Scientist: A phenylalanine sits in a loop of our target, beside a run of strands bearing more aromatic side chains. The protein is an Enterococcus member of the phage tail terminator family, and the binder is a 67-residue minibinder.

The target sequence is: MDIMTAIGNALKVAIPDIKRIYREKTEQGFVGHSFYVYPIMERATAEISNYEMRRLSYCVVYFPDESKRNINRQLDEMRARLLDNVTHLPGVNLRLLDREAEPVDGALNYTFSVRYRGIYEQEYNPMTSLTQKGGVAENDS

The starting design is: MSLEDDAAIRVLTRNFELLIEKYGDSPKSPSIKSLFDVLASFGLTEEEIERRYEEAARRVEERRRRQ

The predicted pose of the binder on its target:
């Protein structure tokens, strides 16, 4: 399961009343009470030995339902729901780091990072087939 | 373009400030280039996106001068 899919699943679990979760811009635009998810950046840093640390950052945009009650209340409530309930990606067992929620002109911007360690793909043992799953060690809990 | 597309463009434009302020990113960085591509997918011209980036950079600079 890729990280974008894991984000969408975590959002749906935490906010089951959400109407849509988009990963791509659509010609029709976005509906109210929805999320748009996009990646901000990816960085890889070599560590001691064969380890490589990867850090990926994402943005989740919440669009309130403009046909309903006070927009600011919807944003404030979603801010609390995201900060309280969207703290982990169970599908890939990664914690969300540096979580920030900020209102932006009638929408809400929720940003975070995930971090995992990978092993260089030069070994010929069974663990080599799990290099792309370098976050497996973080799944022990 | 829908109202939600306008909101997405505003949020994505604000993320220029985040990249400049927190990461010191420049116009040639991969993250800035990626955000240009995302905004272009909403139909913005390169000139419009550059204007938005420059405005974000000015806002970051103004905040830093206020200490």
């Amino acid at each position: 399961m890729d990280i974008m899919t894991a984000i969408g699943n975590a959002l749906k679990v935490a906010i089951p009343d959400i109407k849509r979760i988009y990963r791509e811009k659509t010609e029709q635009g976005f509906v109210g009470h929805s999320f748009y998810v996009y990646p901000i950046m990816e960085r890889a840093t070599a560590e001691i030995s064969n380890y490589e640390m990867r850090r990926l950052s994402y943005c989740v945009v919440y669009f309130p339902d403009e046909s309903k009650r006070n927009i600011n209340r919807q944003l404030d409530e979603m801010r609390a729901r995201l900060l309280d309930n969207v703290t982990h990606l169970p599908g890939v067992n990664l914690r969300l780091l540096d979580r920030e929620a900020e209102p932006v002109d009638g929408a809400l911007n929720y940003t975070f990072s995930v971090r995992y360690r990978g092993i260089y793909e030069q070994e010929y043992n069974p663990m080599t087939s799990l290099t792309q799953k370098g976050g497996v060690a973080e799944n022990d809990s | 373009m829908s109202l939600e597309d306008d909101a997405a463009i505003r949020v994505l434009t604000r993320n220029f400030e985040l990249l400049i302020e927190k990461y010191g990113d420049s116009p040639k960085s991969p993250s800035i280039k990626s955000l240009f591509d995302v905004l272009a997918s909403f139909g913005l011209t390169e000139e419009e996106i550059e204007r938005r980036y420059e405005e974000a950079a000015r806002r970051v600079e103004e905040r830093r001068r206020r200490q």

What kind of evidence do we have?

Colleague: Every structure is a computed prediction, and every outcome comes from evaluating the modelled interface, with nothing measured. Each step is compared with the parent, the best design up to that point.

Scientist: The first swap is F42L, in the binder's second helix. What does Phe42 touch?

Colleague: We can't say, because the starting design has no reliable placement on the target. With leucine it ranks far better and becomes the parent. Leu42 rests against that loop phenylalanine, the target's Phe30. A smaller, branched hydrophobic side chain may fit there more easily than a second ring.

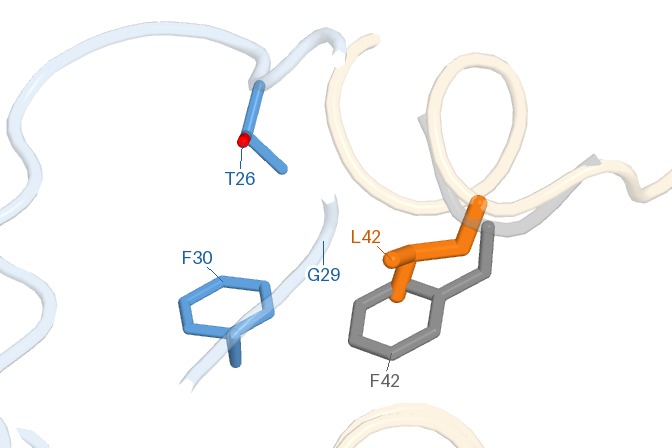
F42L near target Thr26, Gly29 and Phe30, with the old binder laid onto the new pose; the old side chain is gray, the new one orange and the target blue. In every panel, a dashed line is a polar contact in that particular model; the text follows the consensus of the predictions, so the two can differ.

Scientist: Next come N15L and L42M together. Asn15, in the first helix, hydrogen-bonds to target Tyr38 and Asn109, while Leu42 meets target Phe30.

Colleague: The pair ranks far worse, and the model no longer places the binder with any certainty. Leucine cannot make asparagine's hydrogen bonds, and methionine is more flexible than leucine, but we can't apportion the loss between them.

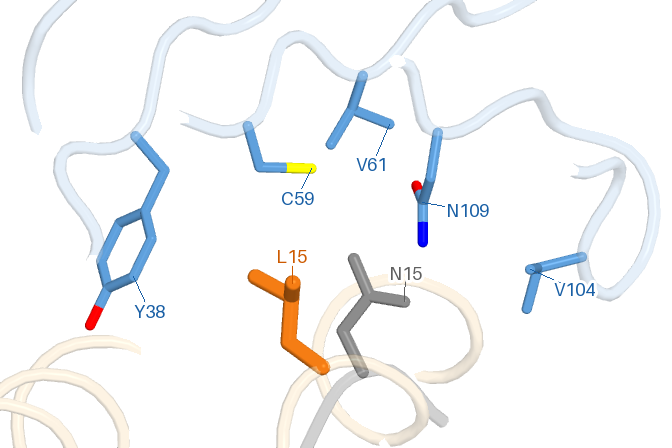
N15L, with target Tyr38, Cys59, Val61, Val104 and Asn109.

Scientist: What about S41A? The binder's Ser41 lies against target Lys25 and Thr26 and hydrogen-bonds to the Thr26 backbone.

Colleague: That ranks worse. Ala41 keeps no consistent contact, although binder Val11 picks up target Phe63 and Val104. The serine hydroxyl probably helps tether the second helix to this loop.

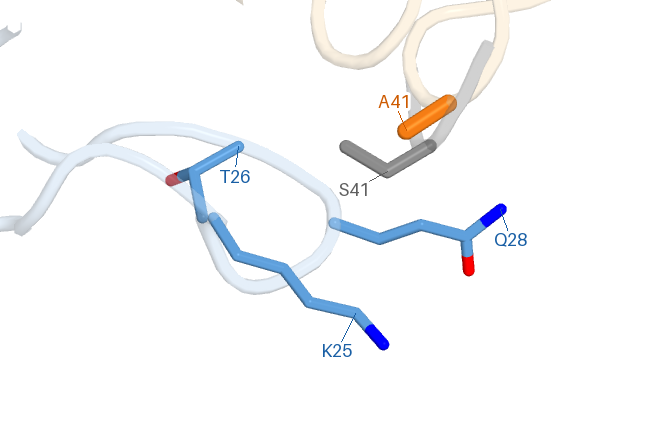
S41A, with target Lys25, Thr26 and Gln28.

Scientist: In the first helix, Glu4 touches target Val31, Gly32 and Glu66 and hydrogen-bonds to the Glu66 backbone, with the like-charged Asp65 nearby. How does E4L fare?

Colleague: It is expected to reduce affinity sharply. Leu4 keeps those packing partners and adds target Phe30, but the hydrogen bond goes. Binder Leu3 also loses target Glu66, and binder Ser41 loses Lys25. A polar side chain seems to suit this spot despite the neighboring charge.

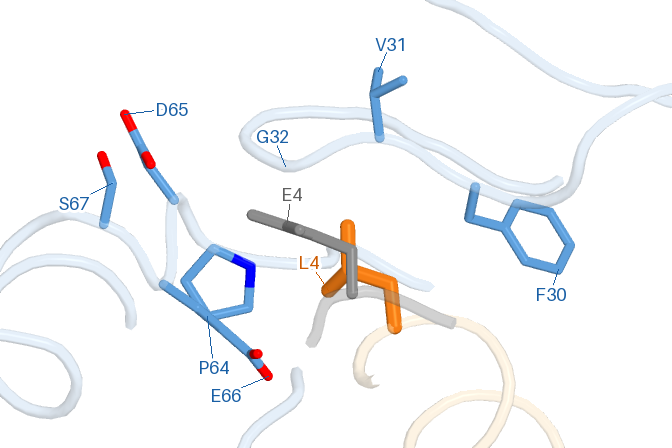
E4L, with target Phe30, Val31, Gly32 and Pro64 through Ser67.

Scientist: Now A7L with S31A. Ala7 touches target Glu66, and Ser31, in the second helix, touches target Tyr38 and Ile40.

Colleague: This design ranks better, so both swaps enter the parent. Leu7 spans target Phe63, Pro64, Glu66 and Gly106. Ala31 keeps serine's partners, and its backbone hydrogen-bonds to that of target Pro39. Elsewhere, binder Leu18 gains target Val104, while binder Glu4 lets go of Glu66 and Leu19 of Tyr38. Leucine may fill space that alanine leaves empty, and alanine may suit hydrophobic neighbors better than serine does, but this step credits neither alone.

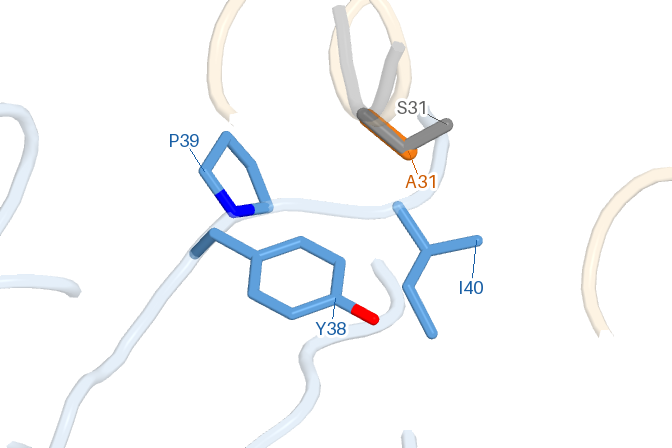
S31A, with target Tyr38, Pro39 and Ile40.

Scientist: Binder Asp5 hydrogen-bonds to the backbone of target Phe30. What happens with D5F?

Colleague: The ranking gets far worse. Phe5 finds no lasting partner, and contacts rearrange elsewhere: binder Leu12 loses target Tyr36, for example, while binder Val38 gains target Tyr38. The loop apparently offers a backbone hydrogen bond here, which a phenyl ring cannot take up.

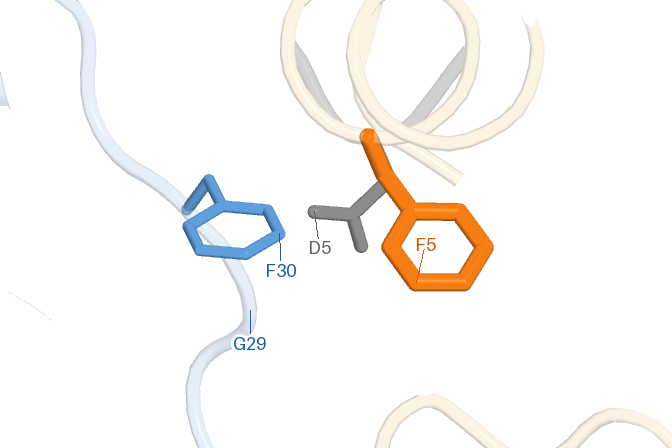
D5F, with target Gly29 and Phe30.

Scientist: And R14N? Arg14, in the first helix, leans on target Val104.

Colleague: Predicted affinity drops steeply. Asn14 only grazes target Val104 and Asp105. Binder Arg10 gains a salt bridge to Asp105, but binder Val11 loses that residue and Asp5 loses its hydrogen bond. Arginine's long hydrocarbon stem probably covers the valine in a way asparagine cannot.

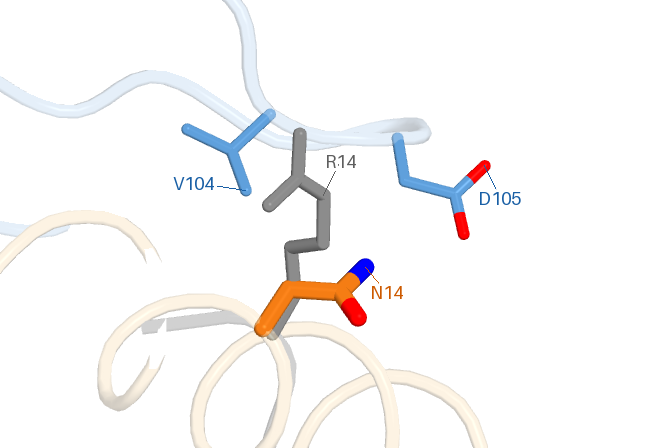
R14N, with target Val104 and Asp105.

Scientist: The next step pairs L12V with L35A. Leu12, in the first helix, contacts target Tyr36, and Leu35, in the second, contacts target Tyr38.

Colleague: Together they rank far worse, leaving no dependable docked arrangement. Shortening both leucines likely uncovers the tyrosines, though either swap could account for most of the effect.

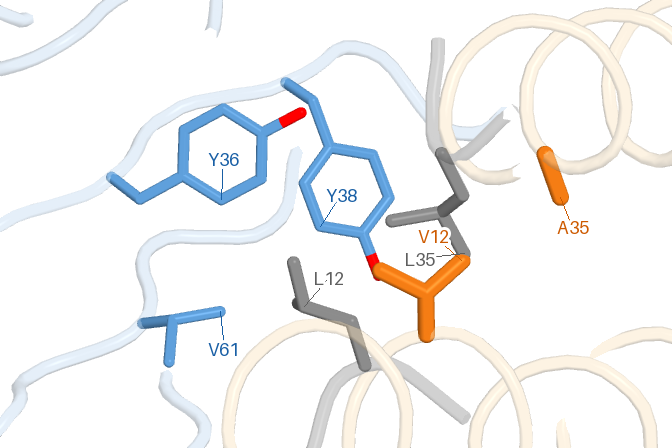
L12V and L35A, with target Tyr36, Tyr38 and Val61.

Scientist: Leu3, near the binder's N-terminus, just brushes target Glu66. Does L3V matter?

Colleague: The ranking is essentially unchanged, and the parent stays. Val3 sits more snugly against Glu66, but that peripheral contact appears to count for little.

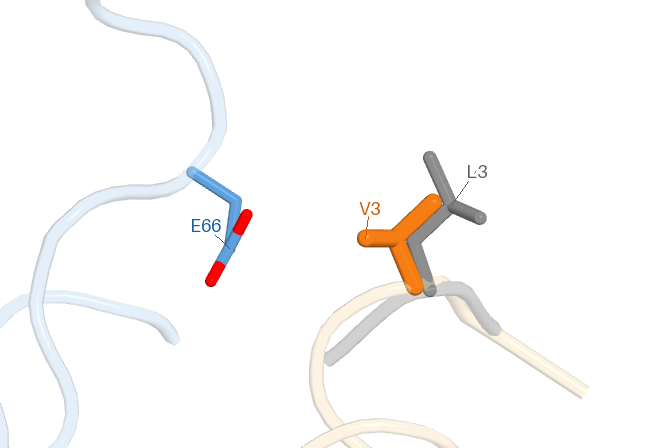
L3V, with target Glu66.

Scientist: Then N15M, by itself, replacing the asparagine that hydrogen-bonds to target Tyr38 and Asn109.

Colleague: It ranks worse. Met15 lies against target Val61, Val104 and Asn109 without either hydrogen bond. The added hydrophobic contact seemingly fails to pay for the lost polar pairing.

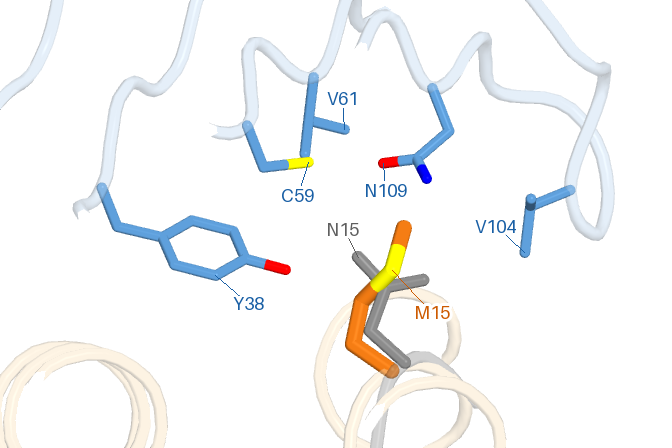
N15M, with target Tyr38, Cys59, Val61, Val104 and Asn109.

Scientist: Binder Val11 nestles among target Phe63, Asp105 and Ala107. What does V11Y do?

Colleague: We expect it to reduce affinity greatly. Tyr11 reaches target Phe63, Pro64, Glu66, Gly106 and Ala107 and hydrogen-bonds to Glu66, but the binder shifts. Despite new contacts from its Leu7 and Arg10, its Glu4, Asp5 and Arg14 lose their holds on target Val31, Phe30 and Val104, respectively. The ring is probably too bulky for the original seating.

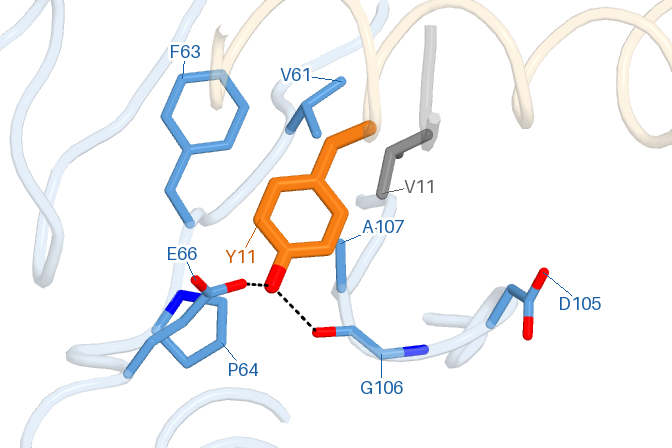
V11Y, with target Val61, Phe63, Pro64, Glu66 and Asp105 through Ala107.

Scientist: How about N15Y, at the binder asparagine linking target Tyr38 and Asn109?

Colleague: That one ranks far worse. Tyr15 touches target Tyr38, Val61, Val104 and Asn109 and still hydrogen-bonds to Asn109, but not to Tyr38. Taken with methionine, this suggests a place for a compact polar group that can bond to both partners.

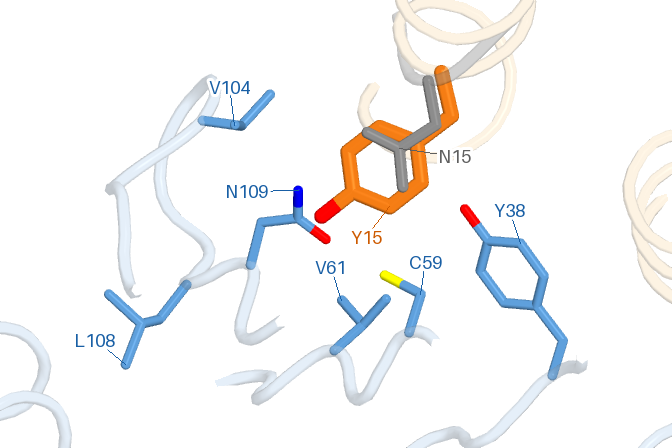
N15Y, with target Tyr38, Cys59, Val61, Val104, Leu108 and Asn109.

Scientist: Now L7Q. The parent's Leu7 covers target Phe63, Pro64, Glu66 and Gly106.

Colleague: A large reduction in affinity is predicted. Gln7 hydrogen-bonds to target Glu66 and the Gly106 backbone but gives up Phe63 and Pro64, and binder Leu18 loses target Val104. Covering those nonpolar rings seems worth more than the new hydrogen bonds.

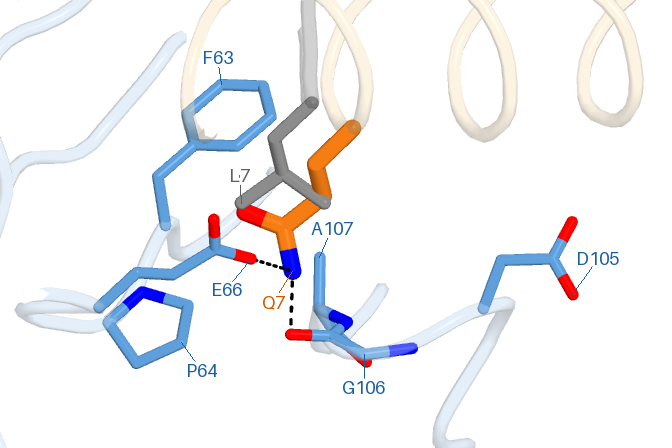
L7Q, with target Phe63, Pro64, Glu66 and Asp105 through Ala107.

Scientist: What of R14A, at the binder arginine lying over target Val104?

Colleague: The design ranks far worse. Like asparagine, alanine scarcely reaches target Val104 and Asp105. Both replacements are short, which points to reach as the missing property, although both also remove a positive charge.

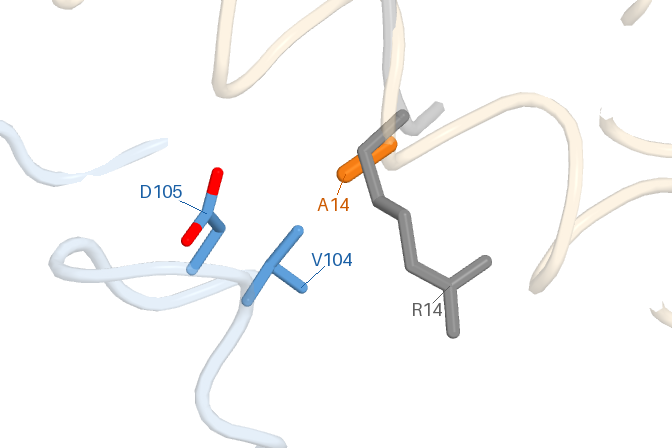
R14A, with target Val104 and Asp105.

Scientist: In the second helix, the binder's Pro30 sits against the target's Pro39. How does P30I turn out?

Colleague: It is expected to enhance affinity, and it becomes the parent. Ile30 touches the same proline, while binder Ala31 loses its backbone hydrogen bond to it. The contacts don't explain the gain; isoleucine may offer a better hydrophobic fit or alter the local backbone.

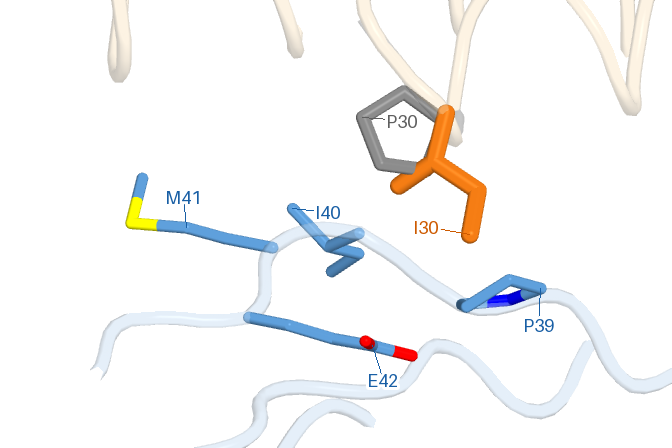
P30I, with target Pro39, Ile40, Met41 and Glu42.

Scientist: And L3A, where the binder's leucine makes only glancing contact with target Glu66?

Colleague: It ranks about level with the parent, which is retained. Ala3 also just skims Glu66. As with valine, side-chain size seems to matter little here.

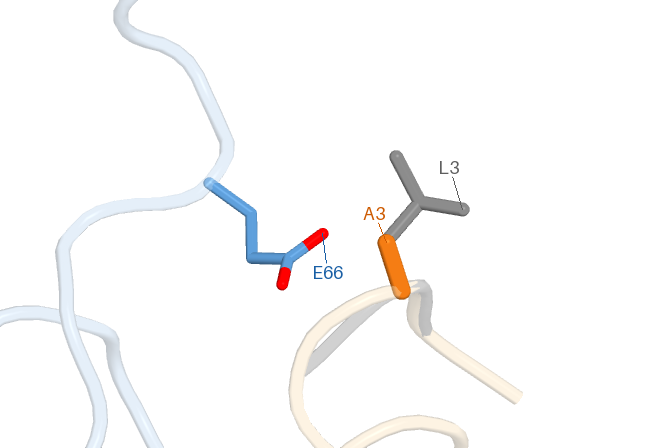
L3A, with target Glu66.

Scientist: Which design is best overall?

Colleague: The one carrying F42L, A7L, S31A and P30I. It ranks far better than the start, and its interface is predicted with confidence.

Its sequence is: MSLEDDLAIRVLTRNFELLIEKYGDSPKSIAIKSLFDVLASLGLTEEEIERRYEEAARRVEERRRRQ

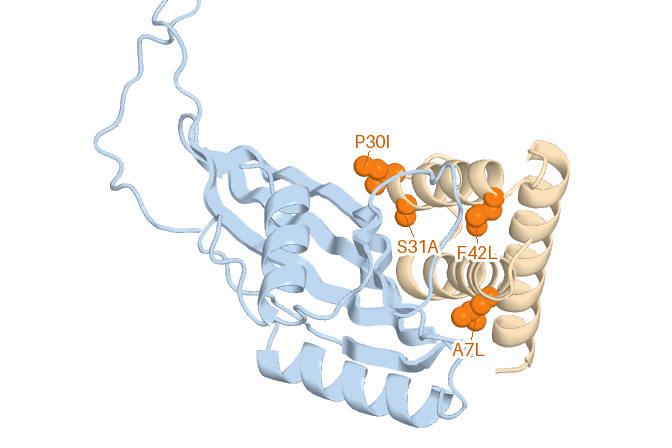
The final complex, with the target pale blue, the binder pale orange and the side chains that differ from the start as orange spheres.

Scientist: So what does this target want from a binder?

Colleague: The predictions favor well-fitted hydrophobic side chains over its nonpolar surfaces. On the binder, that means leucine at 42 against target Phe30, leucine at 7 over Phe63 and Pro64, a compact valine at 11 beside Phe63 and Ala107, and isoleucine at 30 against Pro39. Binder Leu12 and Leu35 cover target Tyr36 and Tyr38, and binder Ala31 meets Tyr38 and Ile40, though these change only in paired swaps.

They also favor keeping particular polar side chains on the binder: Asn15 between target Tyr38 and Asn109, Asp5 and Ser41 bonded to the backbones of Phe30 and Thr26, Glu4 beside Val31, and the long Arg14 over Val104. Binder Lys22 forms a salt bridge with target Glu100, but no swap tests it. Position 3 tolerates smaller side chains.

The predictions argue against aromatic rings at binder positions 5, 11, 15 and 42, glutamine at 7, short side chains at 14, and trading the polar groups at 4, 5, 15 or 41 for nonpolar ones. Against this target, a swap can touch more residues and still rank worse.